The target was a bacterial bacilliredoxin of the BrxA/BrxB family.

Target sequence: MYPTEMTDPIRDEVRAMGMTEATTPAAVTAAVSQPGATLVFVNSICGCAAGGARPGLAKALADSPKKPRVVTVFAGVDREATAAARGQFPEYPPSSPSAALLKDGEVVWFLHRHQIEGRRPEQIAQAFQQAFAAHC

Starting antibody Fv, with each chain numbered sequentially: VH: QLQLQESGPGLVKPSETLTLTCTVSGGSVSSTYVTWVWIRQPPGKGLEWIGHIDDDGNTDYNPSLKSRVTVSVDTSKNQFSLKLNSVAATDTALYYCARSKYDKEDIRIDIWGQGTLVTVSS VL: QSALTQPASVSGSPGQSITISCTGTSSDIGLYNYVSWYQQHPGKAPELMIYKVSNRPSGVSDRFSGSKSGNTASLTISGLQAEDEADYYCSSLDSDAAWVFGGGTKLTVL

The predicted pose of the binder on its target:
């Protein structure tokens, strides 16, 4: 896993945003089995997560009147939990950061790393907001 | 013993795409807890990080280059690659591939390739 | 992306000690302890001499030592020898998980 000195502040950041951190496969299964809408956020140490995906999601969660529960897995850190989360959306190639919106256990929307890279947080927030409005 | 060797064209025309490969021997490009790194050194100048890809596929790129650069892995050939689009004379440099190792306490670049000179010229 | 600041050159006589400085910011050198130093002889690839501020890889002489205070790291070479004549680079990892290198220091042994 990456150095804990680098990853601990990132864990604090996602917890402060109201995300539930799933560090085990069982925690992932429990989170995605809940009825209603669940966003599975694949967290990453990389710059496009730090400068784009996390700030964009934070803005979308703060600004949206309808929003899902958010569970997060830490790619490259919590490897078993990340693999379990990716098993919930196997039709999408692995990427990080990324996000899947599940409604009653089914994937209804996905955001791939390619849709995050090179984008400003405001653009990423709009993508999340549109998904929340459509499916939550 | 892990060794890295760069390969690719020595000469590229302006506006074209530079593609370099790094062959990994004495180990696997699929190794866990590593990142595969590209670094360049313009003639008579210092080192510049270009980008890297980790064992989970996470990439990061130098902000000054990120619109033009892609780093990728080919597990079937035990290689990783650099693609740099729209090259200019300022992209003339000695290009190194390298390995970084990480664990829960540390991260460092510990192994370098020999370097390959790329000249951008008409 | 900012480079770390090193002196362009330093010199010393055989047997002396010299120190090379590497100054960054609170977002790199001052943020983490992943400071490395590399030695590069002419026509050769860089070689890792120091990692995590002060650790030596196996096979690196104990004449090489590293330290850090605030935003400045230092490489010290004691008992200077002719083969120490080379270029020296520092590196750090920044808050965006990006590698940042120093501009390099040419060490001349007189």
């Amino acid at each position: 896993m990456y150095p804990t000195e680098m990853t601990d502040p990132i864990r604090d950041e996602v917890r402060a945003m109201g995300m539930t951190e799933a560090t085990t496969p069982a925690a992932v299964t429990a989170a995605v089995s809940q009825p209603g809408a669940t966003l599975v956020f694949v967290n990453s140490i990389c710059g496009c997560a730090a400068g784009g995906a996390r700030p964009g999601l934070a803005k979308a969660l703060a600004d949206s009147p309808k929003k899902p529960r958010v569970v997060t897995v830490f790619a490259g850190v919590d490897r078993e939990a990340t693999a379990a989360a990716r098993g919930q959306f196997p039709e999408y190639p692995p990427s990080s950061p990324s996000a899947a919106l599940l409604k009653d256990g089914e994937v209804v929307w996905f955001l791939h790393r390619h849709q995050i890279e090179g984008r400003r947080p405001e653009q990423i927030a709009q993508a999340f907001q549109q998904a929340f409005a459509a499916h939550c | 013993q892990l060794q890295l060797q760069e390969s690719g064209p020595g000469l590229v025309k302006p506006s074209e795409t530079l593609t370099l490969t790094c062959t990994v021997s004495g180990g696997s490009v699929s190794s866990t807890y590593v990142t595969w790194v590209w670094i360049r050194q313009p003639p008579g100048k210092g080192l510049e990080w270009i980008g890297h890809i980790d064992d989970d596929g996470n990439t990061d790129y130098n902000p000054s280059l990120k619109s033009r650069v892609t780093v990728s892995v080919d597990t079937s050939k035990n290689q990783f690659s650099l693609k740099l689009n729209s090259v200019a004379a300022t992209d003339t440099a000695l290009y190194y591939c390298a390995r970084s190792k990480y664990d829960k306490e540390d991260i460092r670049i510990d192994i370098w390739g020999q370097g390959t000179l790329v000249t951008v010229s008409s | 992306q900012s480079a770390l600041t090193q002196p362009a050159s330093v010199s010393g006589s055989p047997g002396q000690s010299i120190t090379i400085s590497c100054t960054g910011t609170s977002s790199d050198i001052g943020l983490y302890n992943y400071v490395s130093w590399y030695q590069q002889h002419p026509g050769k690839a860089p070689e890792l001499m120091i990692y995590k501020v002060s650790n030596r890889p196996s096979g690196v002489s104990d004449r090489f030592s590293g330290s850090k205070s605030g935003n400045t790291a230092s490489l010290t070479i004691s008992g200077l020898q002719a083969e120490d004549e080379a270029d020296y680079y520092c590196s750090s990892l920044d808050s965006d998980a990006a590698w940042v290198f120093g501009g390099g220091t040419k060490l001349t042994v007189l």

All structures and binding changes described here were predicted by computer, not measured at the bench.

## Design 1: Light 94 and 96

Mutating light Asp94 to Leu and light Asp96 to Asn was predicted to boost binding greatly, and this design became the current lead. Within CDR-L3, Asp96 had only grazed target Cys46, Gly47 and Ala50, whereas Asn96 packed against Cys46. Position 94 went from no stable contact to a faint one with target Met6, while light Tyr34 lost its packing there. Shedding two negative charges may have suited these uncharged surfaces, though this design could not separate the mutations.

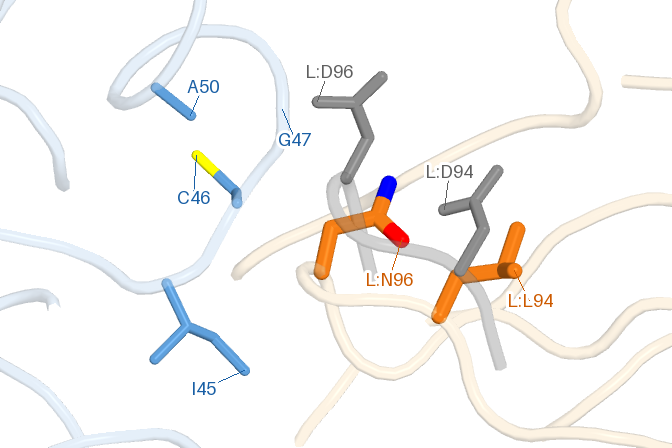
Light Asp94 to Leu and Asp96 to Asn, with old side chains gray, new ones orange, and target Ile45, Cys46, Gly47 and Ala50 blue. In every panel, a dashed line is a polar contact in that particular model; a bond that most other predictions lack is treated as absent in the text.

## Design 2: Heavy 102

Heavy Tyr102 to Trp, in CDR-H3, scored below the current lead. Both rings lay against target Met1 and Tyr2, but Trp traded a hydrogen bond to target Arg79 for a backbone one with Met1. Heavy Ile107 also lost its packing on Tyr2, so the larger ring may have fitted poorly among these neighbors.

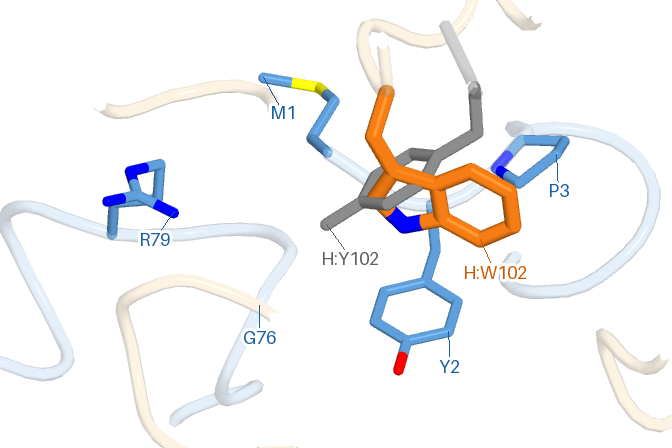
Heavy Tyr102 to Trp, with target Met1, Tyr2, Pro3 and Arg79.

## Design 3: Heavy 102 and 103

With heavy Tyr102 to Gly and Asp103 to His, predicted affinity decreased sharply. Glycine kept none of the tyrosine's contacts with target Met1, Tyr2 and Arg79. The antibody docked differently, with His103 just brushing target Tyr2, Ile45 and Cys46. Losing the ring was a plausible cause, but the histidine could also have contributed.

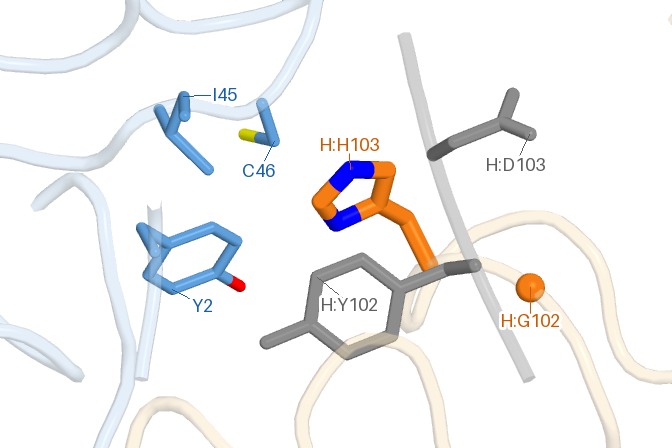
Heavy Tyr102 to Gly and Asp103 to His, with the old binder laid onto the new pose beside target Tyr2, Ile45 and Cys46.

## Design 4: Heavy 56 and 58

Heavy Asp56 to Asn and Asn58 to Arg, both in CDR-H2, underperformed badly in silico, yielding no reliable binding pose. In the current lead, Asp56 formed a salt bridge with target Arg86, and Asn58 hydrogen-bonded to target Ser44 and Ser96. Removing an acid and adding a bulky positive side chain probably suited this arginine-bearing surface poorly.

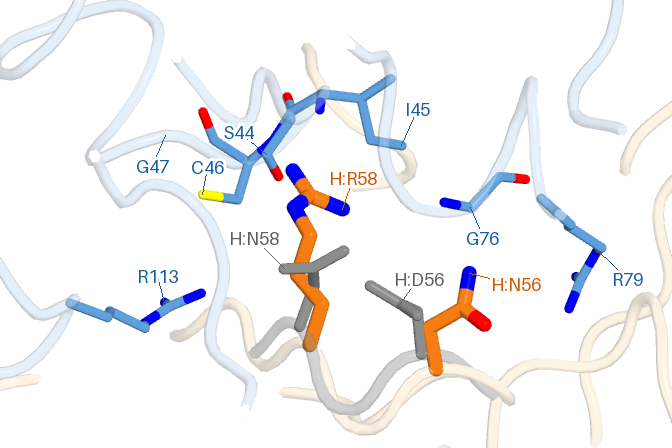
Heavy Asp56 to Asn and Asn58 to Arg, laid onto the earlier pose with target Ser44, Gly76, Arg79 and Arg113.

## Design 5: Heavy 32 and 102, light 96

Together, heavy Thr32 to Ser, heavy Tyr102 to Trp and light Asn96 to Asp were expected to reduce affinity substantially. Thr32, in CDR-H1, had only skimmed target Arg79, while Tyr102 had rested against the target's N-terminus and Asn96 against its Cys46. The new complex was too uncertain to show what replaced those contacts.

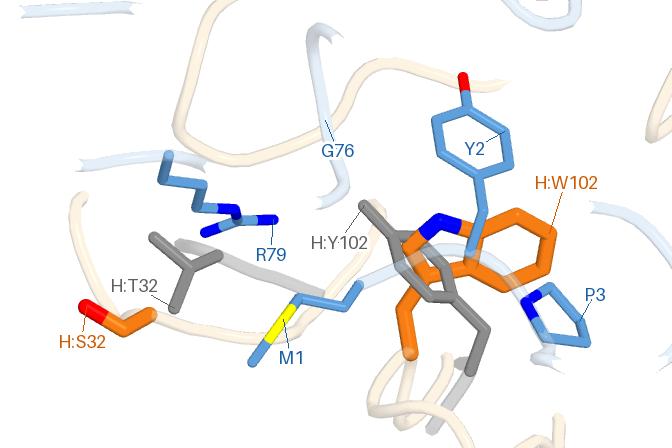
Heavy Thr32 to Ser and Tyr102 to Trp, with target Met1, Tyr2 and Arg79.

## Design 6: Heavy 59, 60 and 100

Heavy Thr59 to Glu, Asp60 to Leu and Ser100 to Val were predicted to diminish binding. Glu59 kept a backbone hydrogen bond to target Arg113, and position 100 made no lasting contact either way. Leu60 gave up the aspartate's packing on target Cys46 and its hydrogen bond to the Gly47 backbone, which a leucine side chain cannot form. Light Asn96 also left Cys46. These losses apparently outweighed new contacts with target Gly76 and Met6.

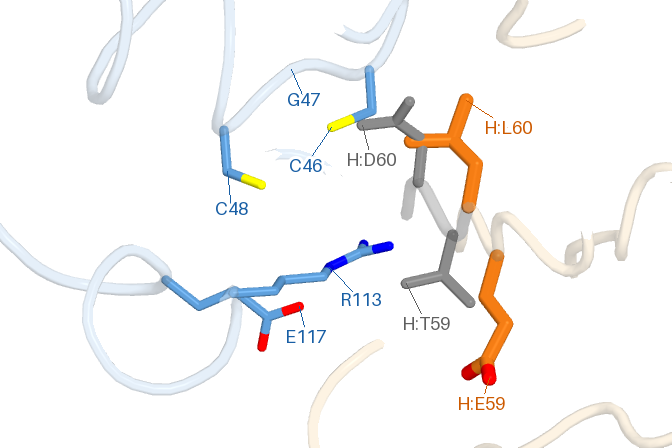
Heavy Thr59 to Glu and Asp60 to Leu, with target Cys46, Gly47, Arg113 and Glu117.

## Design 7: Heavy 102 and light 96

Heavy Tyr102 to Trp with light Asn96 to Asp scored far below the current lead, and the antibody could not be placed with confidence. Trp102 alone had cost less in design 2, which suggested that the neutral Asn96 against target Cys46 mattered, at least alongside Trp102.

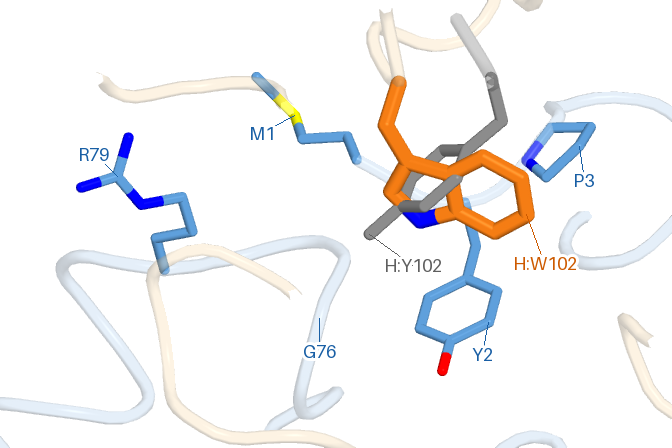
Heavy Tyr102 to Trp, with target Met1, Tyr2, Gly76 and Arg79.

## Design 8: Heavy 59

On its own, heavy Thr59 to Glu was expected to enhance affinity, and it joined the current lead. Threonine had hydrogen-bonded to target Arg113. Glutamate kept the backbone bond and added packing and a salt bridge, probably because its longer, charged side chain complemented the arginine. Elsewhere, heavy Asp56 gained hydrogen bonds to target Gly76 and Arg86, while heavy Asn58 lost one to Ser96. The result pointed to Leu60 or Val100 as the problem in design 6.

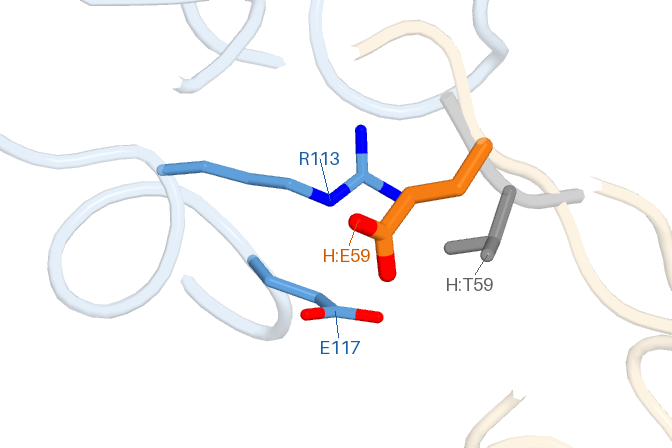
Heavy Thr59 to Glu, with target Arg113 and Glu117.

## Design 9: Heavy 102 and 107, light 93

Heavy Tyr102 to Trp, heavy Ile107 to Val and light Leu93 to Val outperformed the current lead in silico, and all three were carried forward. Ile107 had packed against target Tyr2 and Pro3, and Leu93 against target Met6. Val107 retained only Pro3, and Val93 had no consistent contact. Trp102 now covered Tyr2, Pro3 and Met6, bonding to the Met1 backbone and giving up the hydrogen bond to target Arg79. Light Ala97 also gained packing on Tyr2.

The smaller valines may have made room for a ring that had been unfavorable before. Neither was tested alone, however, and heavy Glu59 was also new since design 2.

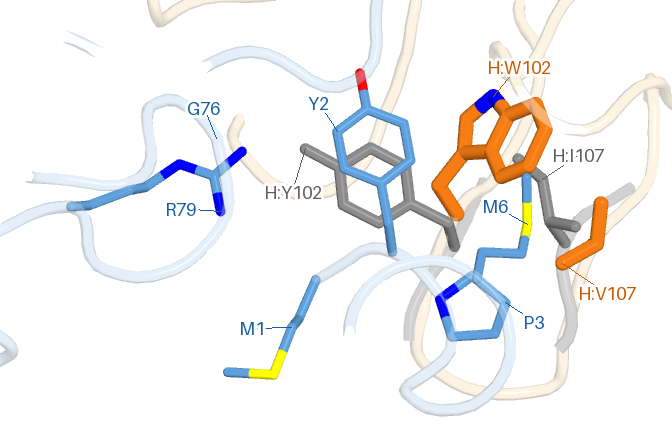
Heavy Tyr102 to Trp and Ile107 to Val, with target Met1, Tyr2, Pro3 and Met6.

## Design 10: Heavy 56 and 104

After heavy Asp56 to Trp and Lys104 to Ile, predicted affinity decreased steeply, and no dependable pose emerged. Asp56 had nestled against target Ala75 and Gly76 while pairing with Arg86, a role that a large neutral ring seemed unlikely to fill. Lys104 had shared a backbone hydrogen bond with target Met1, so its replacement could also have mattered.

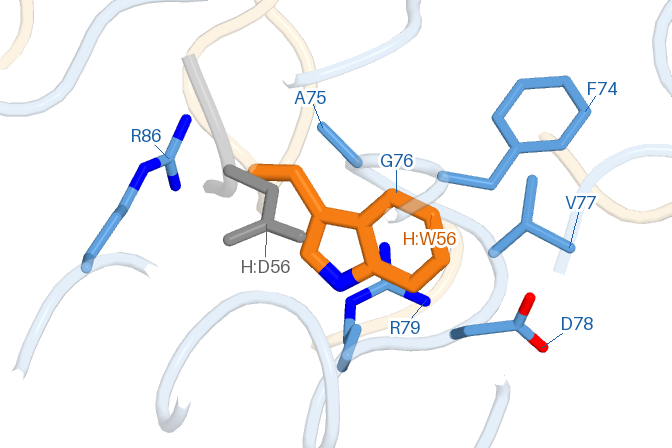
Heavy Asp56 to Trp, laid onto the earlier pose with target Ala75, Gly76, Arg79 and Arg86.

## Design 11: Heavy 32 and 104, light 97

Heavy Thr32 to Ser, heavy Lys104 to Pro and light Ala97 to Val were predicted to diminish binding severely. With the docking uncertain, any explanation was tentative. Proline restricts the backbone and lacks an amide hydrogen, so it may have broken the bond to target Met1. Valine might have crowded target Tyr2 and Ile45, where alanine had fitted, and serine might have loosened the packing on target Arg79.

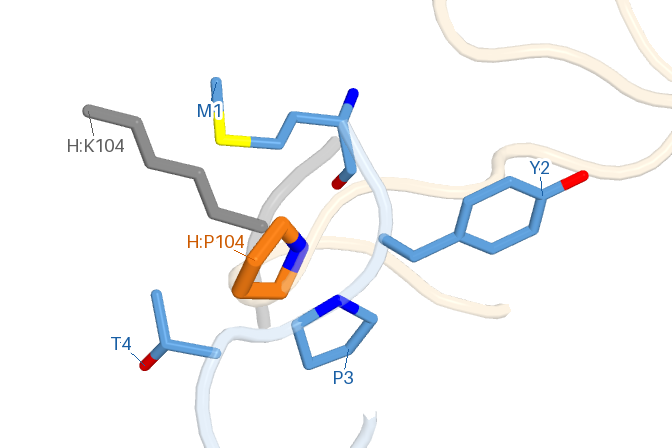
Heavy Lys104 to Pro, laid onto the earlier pose with target Met1, Tyr2, Pro3 and Thr4.

## Design 12: Heavy 32, 55 and 58

The combination of heavy Thr32 to Ala, Asp55 to Pro and Asn58 to Gln scored below the current lead. Ala32 scarcely reached target Arg79, and Pro55 lost the salt bridge to it. Heavy Asp56 switched its own bridge from target Arg86 to Arg79, while Gln58 bonded to target Ser96 instead of Ser44 and Ala75. One acid apparently could not do the work of two.

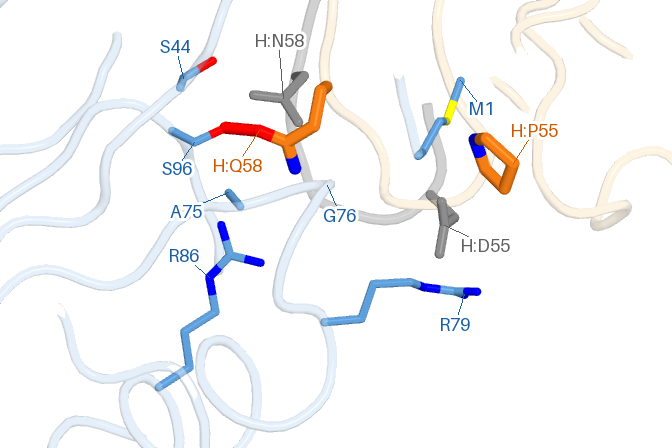
Heavy Asp55 to Pro and Asn58 to Gln, with target Ser44, Arg79, Arg86 and Ser96.

## Design 13: Heavy 32

Heavy Thr32 to Glu left predicted affinity essentially unchanged and was not kept. Like threonine, glutamate leaned on target Arg79 without forming a salt bridge. Simply placing an acid near an arginine did not appear to be enough.

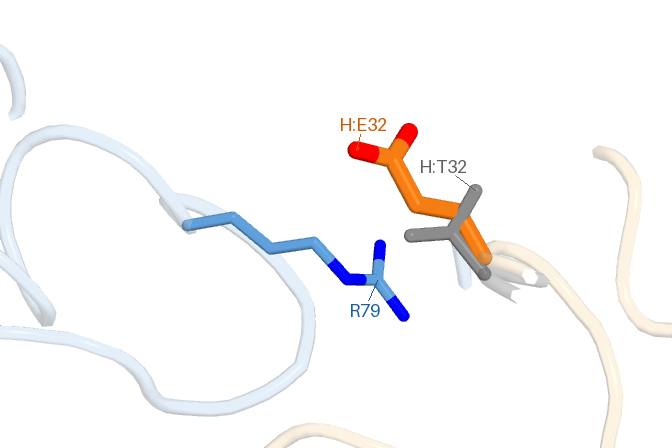
Heavy Thr32 to Glu, with target Arg79.

## Design 14: Light 32

Light Tyr32 to Phe, in CDR-L1, scored about level with the current lead, which stayed in place. Both rings packed against target Glu5 and Met6, suggesting that the hydroxyl contributed little.

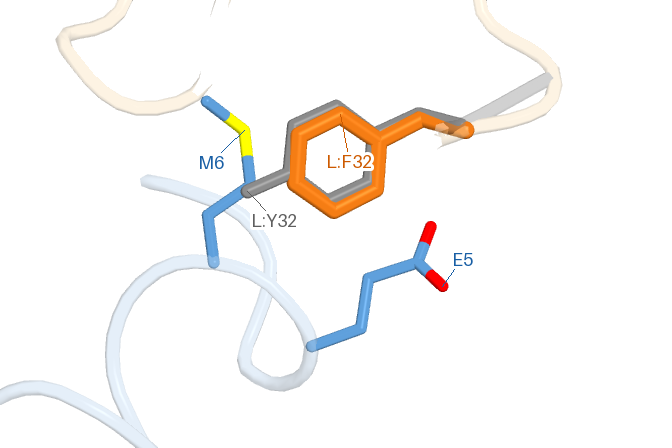
Light Tyr32 to Phe, with target Glu5 and Met6.

## Design 15: Heavy 57 and 58

Heavy Gly57 to Arg and Asn58 to Leu performed much like the current lead in silico and were not adopted. Arg57 exchanged a backbone hydrogen bond with target Ser96 for packing on Arg86, Pro94 and Ser95. Leu58 swapped hydrogen bonds to target Ser44 and Ala75 for nonpolar contact with Tyr2 and Ile45. The new packing may have offset the lost bonds.

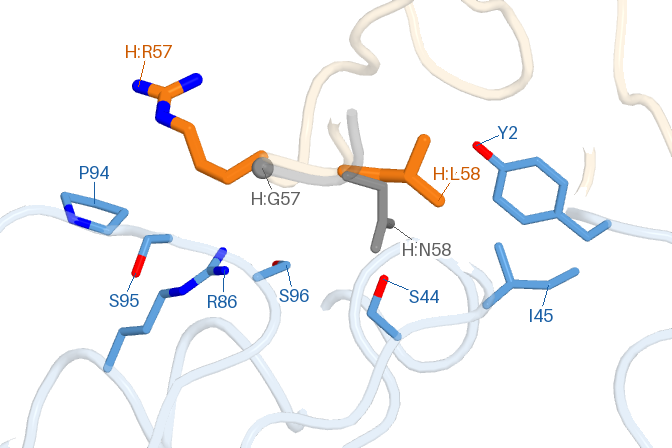
Heavy Gly57 to Arg and Asn58 to Leu, with target Tyr2, Ile45, Arg86 and Ser96.

## What the predictions favored

Design 9 was the best overall, scoring far above the start with a confidently modelled interface. It carried heavy Glu59, Trp102 and Val107, plus light Val93, Leu94 and Asn96.

Final sequence: VH: QLQLQESGPGLVKPSETLTLTCTVSGGSVSSTYVTWVWIRQPPGKGLEWIGHIDDDGNEDYNPSLKSRVTVSVDTSKNQFSLKLNSVAATDTALYYCARSKWDKEDVRIDIWGQGTLVTVSS VL: QSALTQPASVSGSPGQSITISCTGTSSDIGLYNYVSWYQQHPGKAPELMIYKVSNRPSGVSDRFSGSKSGNTASLTISGLQAEDEADYYCSSVLSNAAWVFGGGTKLTVL

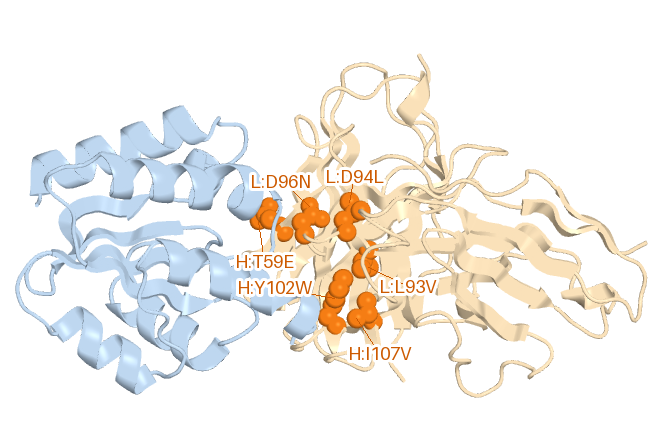
The final complex, with the target pale blue, the binder pale orange and side chains that differ from the start as orange spheres.

The predictions favored acids at heavy 55, 56 and 59, paired with target Arg79, Arg86 and Arg113 respectively. At the target's N-terminus, they favored an aromatic ring at heavy 102, with Trp coming out ahead only alongside valines at heavy 107 and light 93. Either Tyr or Phe served at light 32. Around target Cys46, they preferred small polar side chains: heavy Asp60 and neutral light Asn96.

The changes to avoid, mostly judged in combinations, were removing the CDR-H2 acids, restoring the charge at light 96, stripping the ring from heavy 102, and adding bulk or proline at close contacts such as heavy 56, heavy 104 and light 97.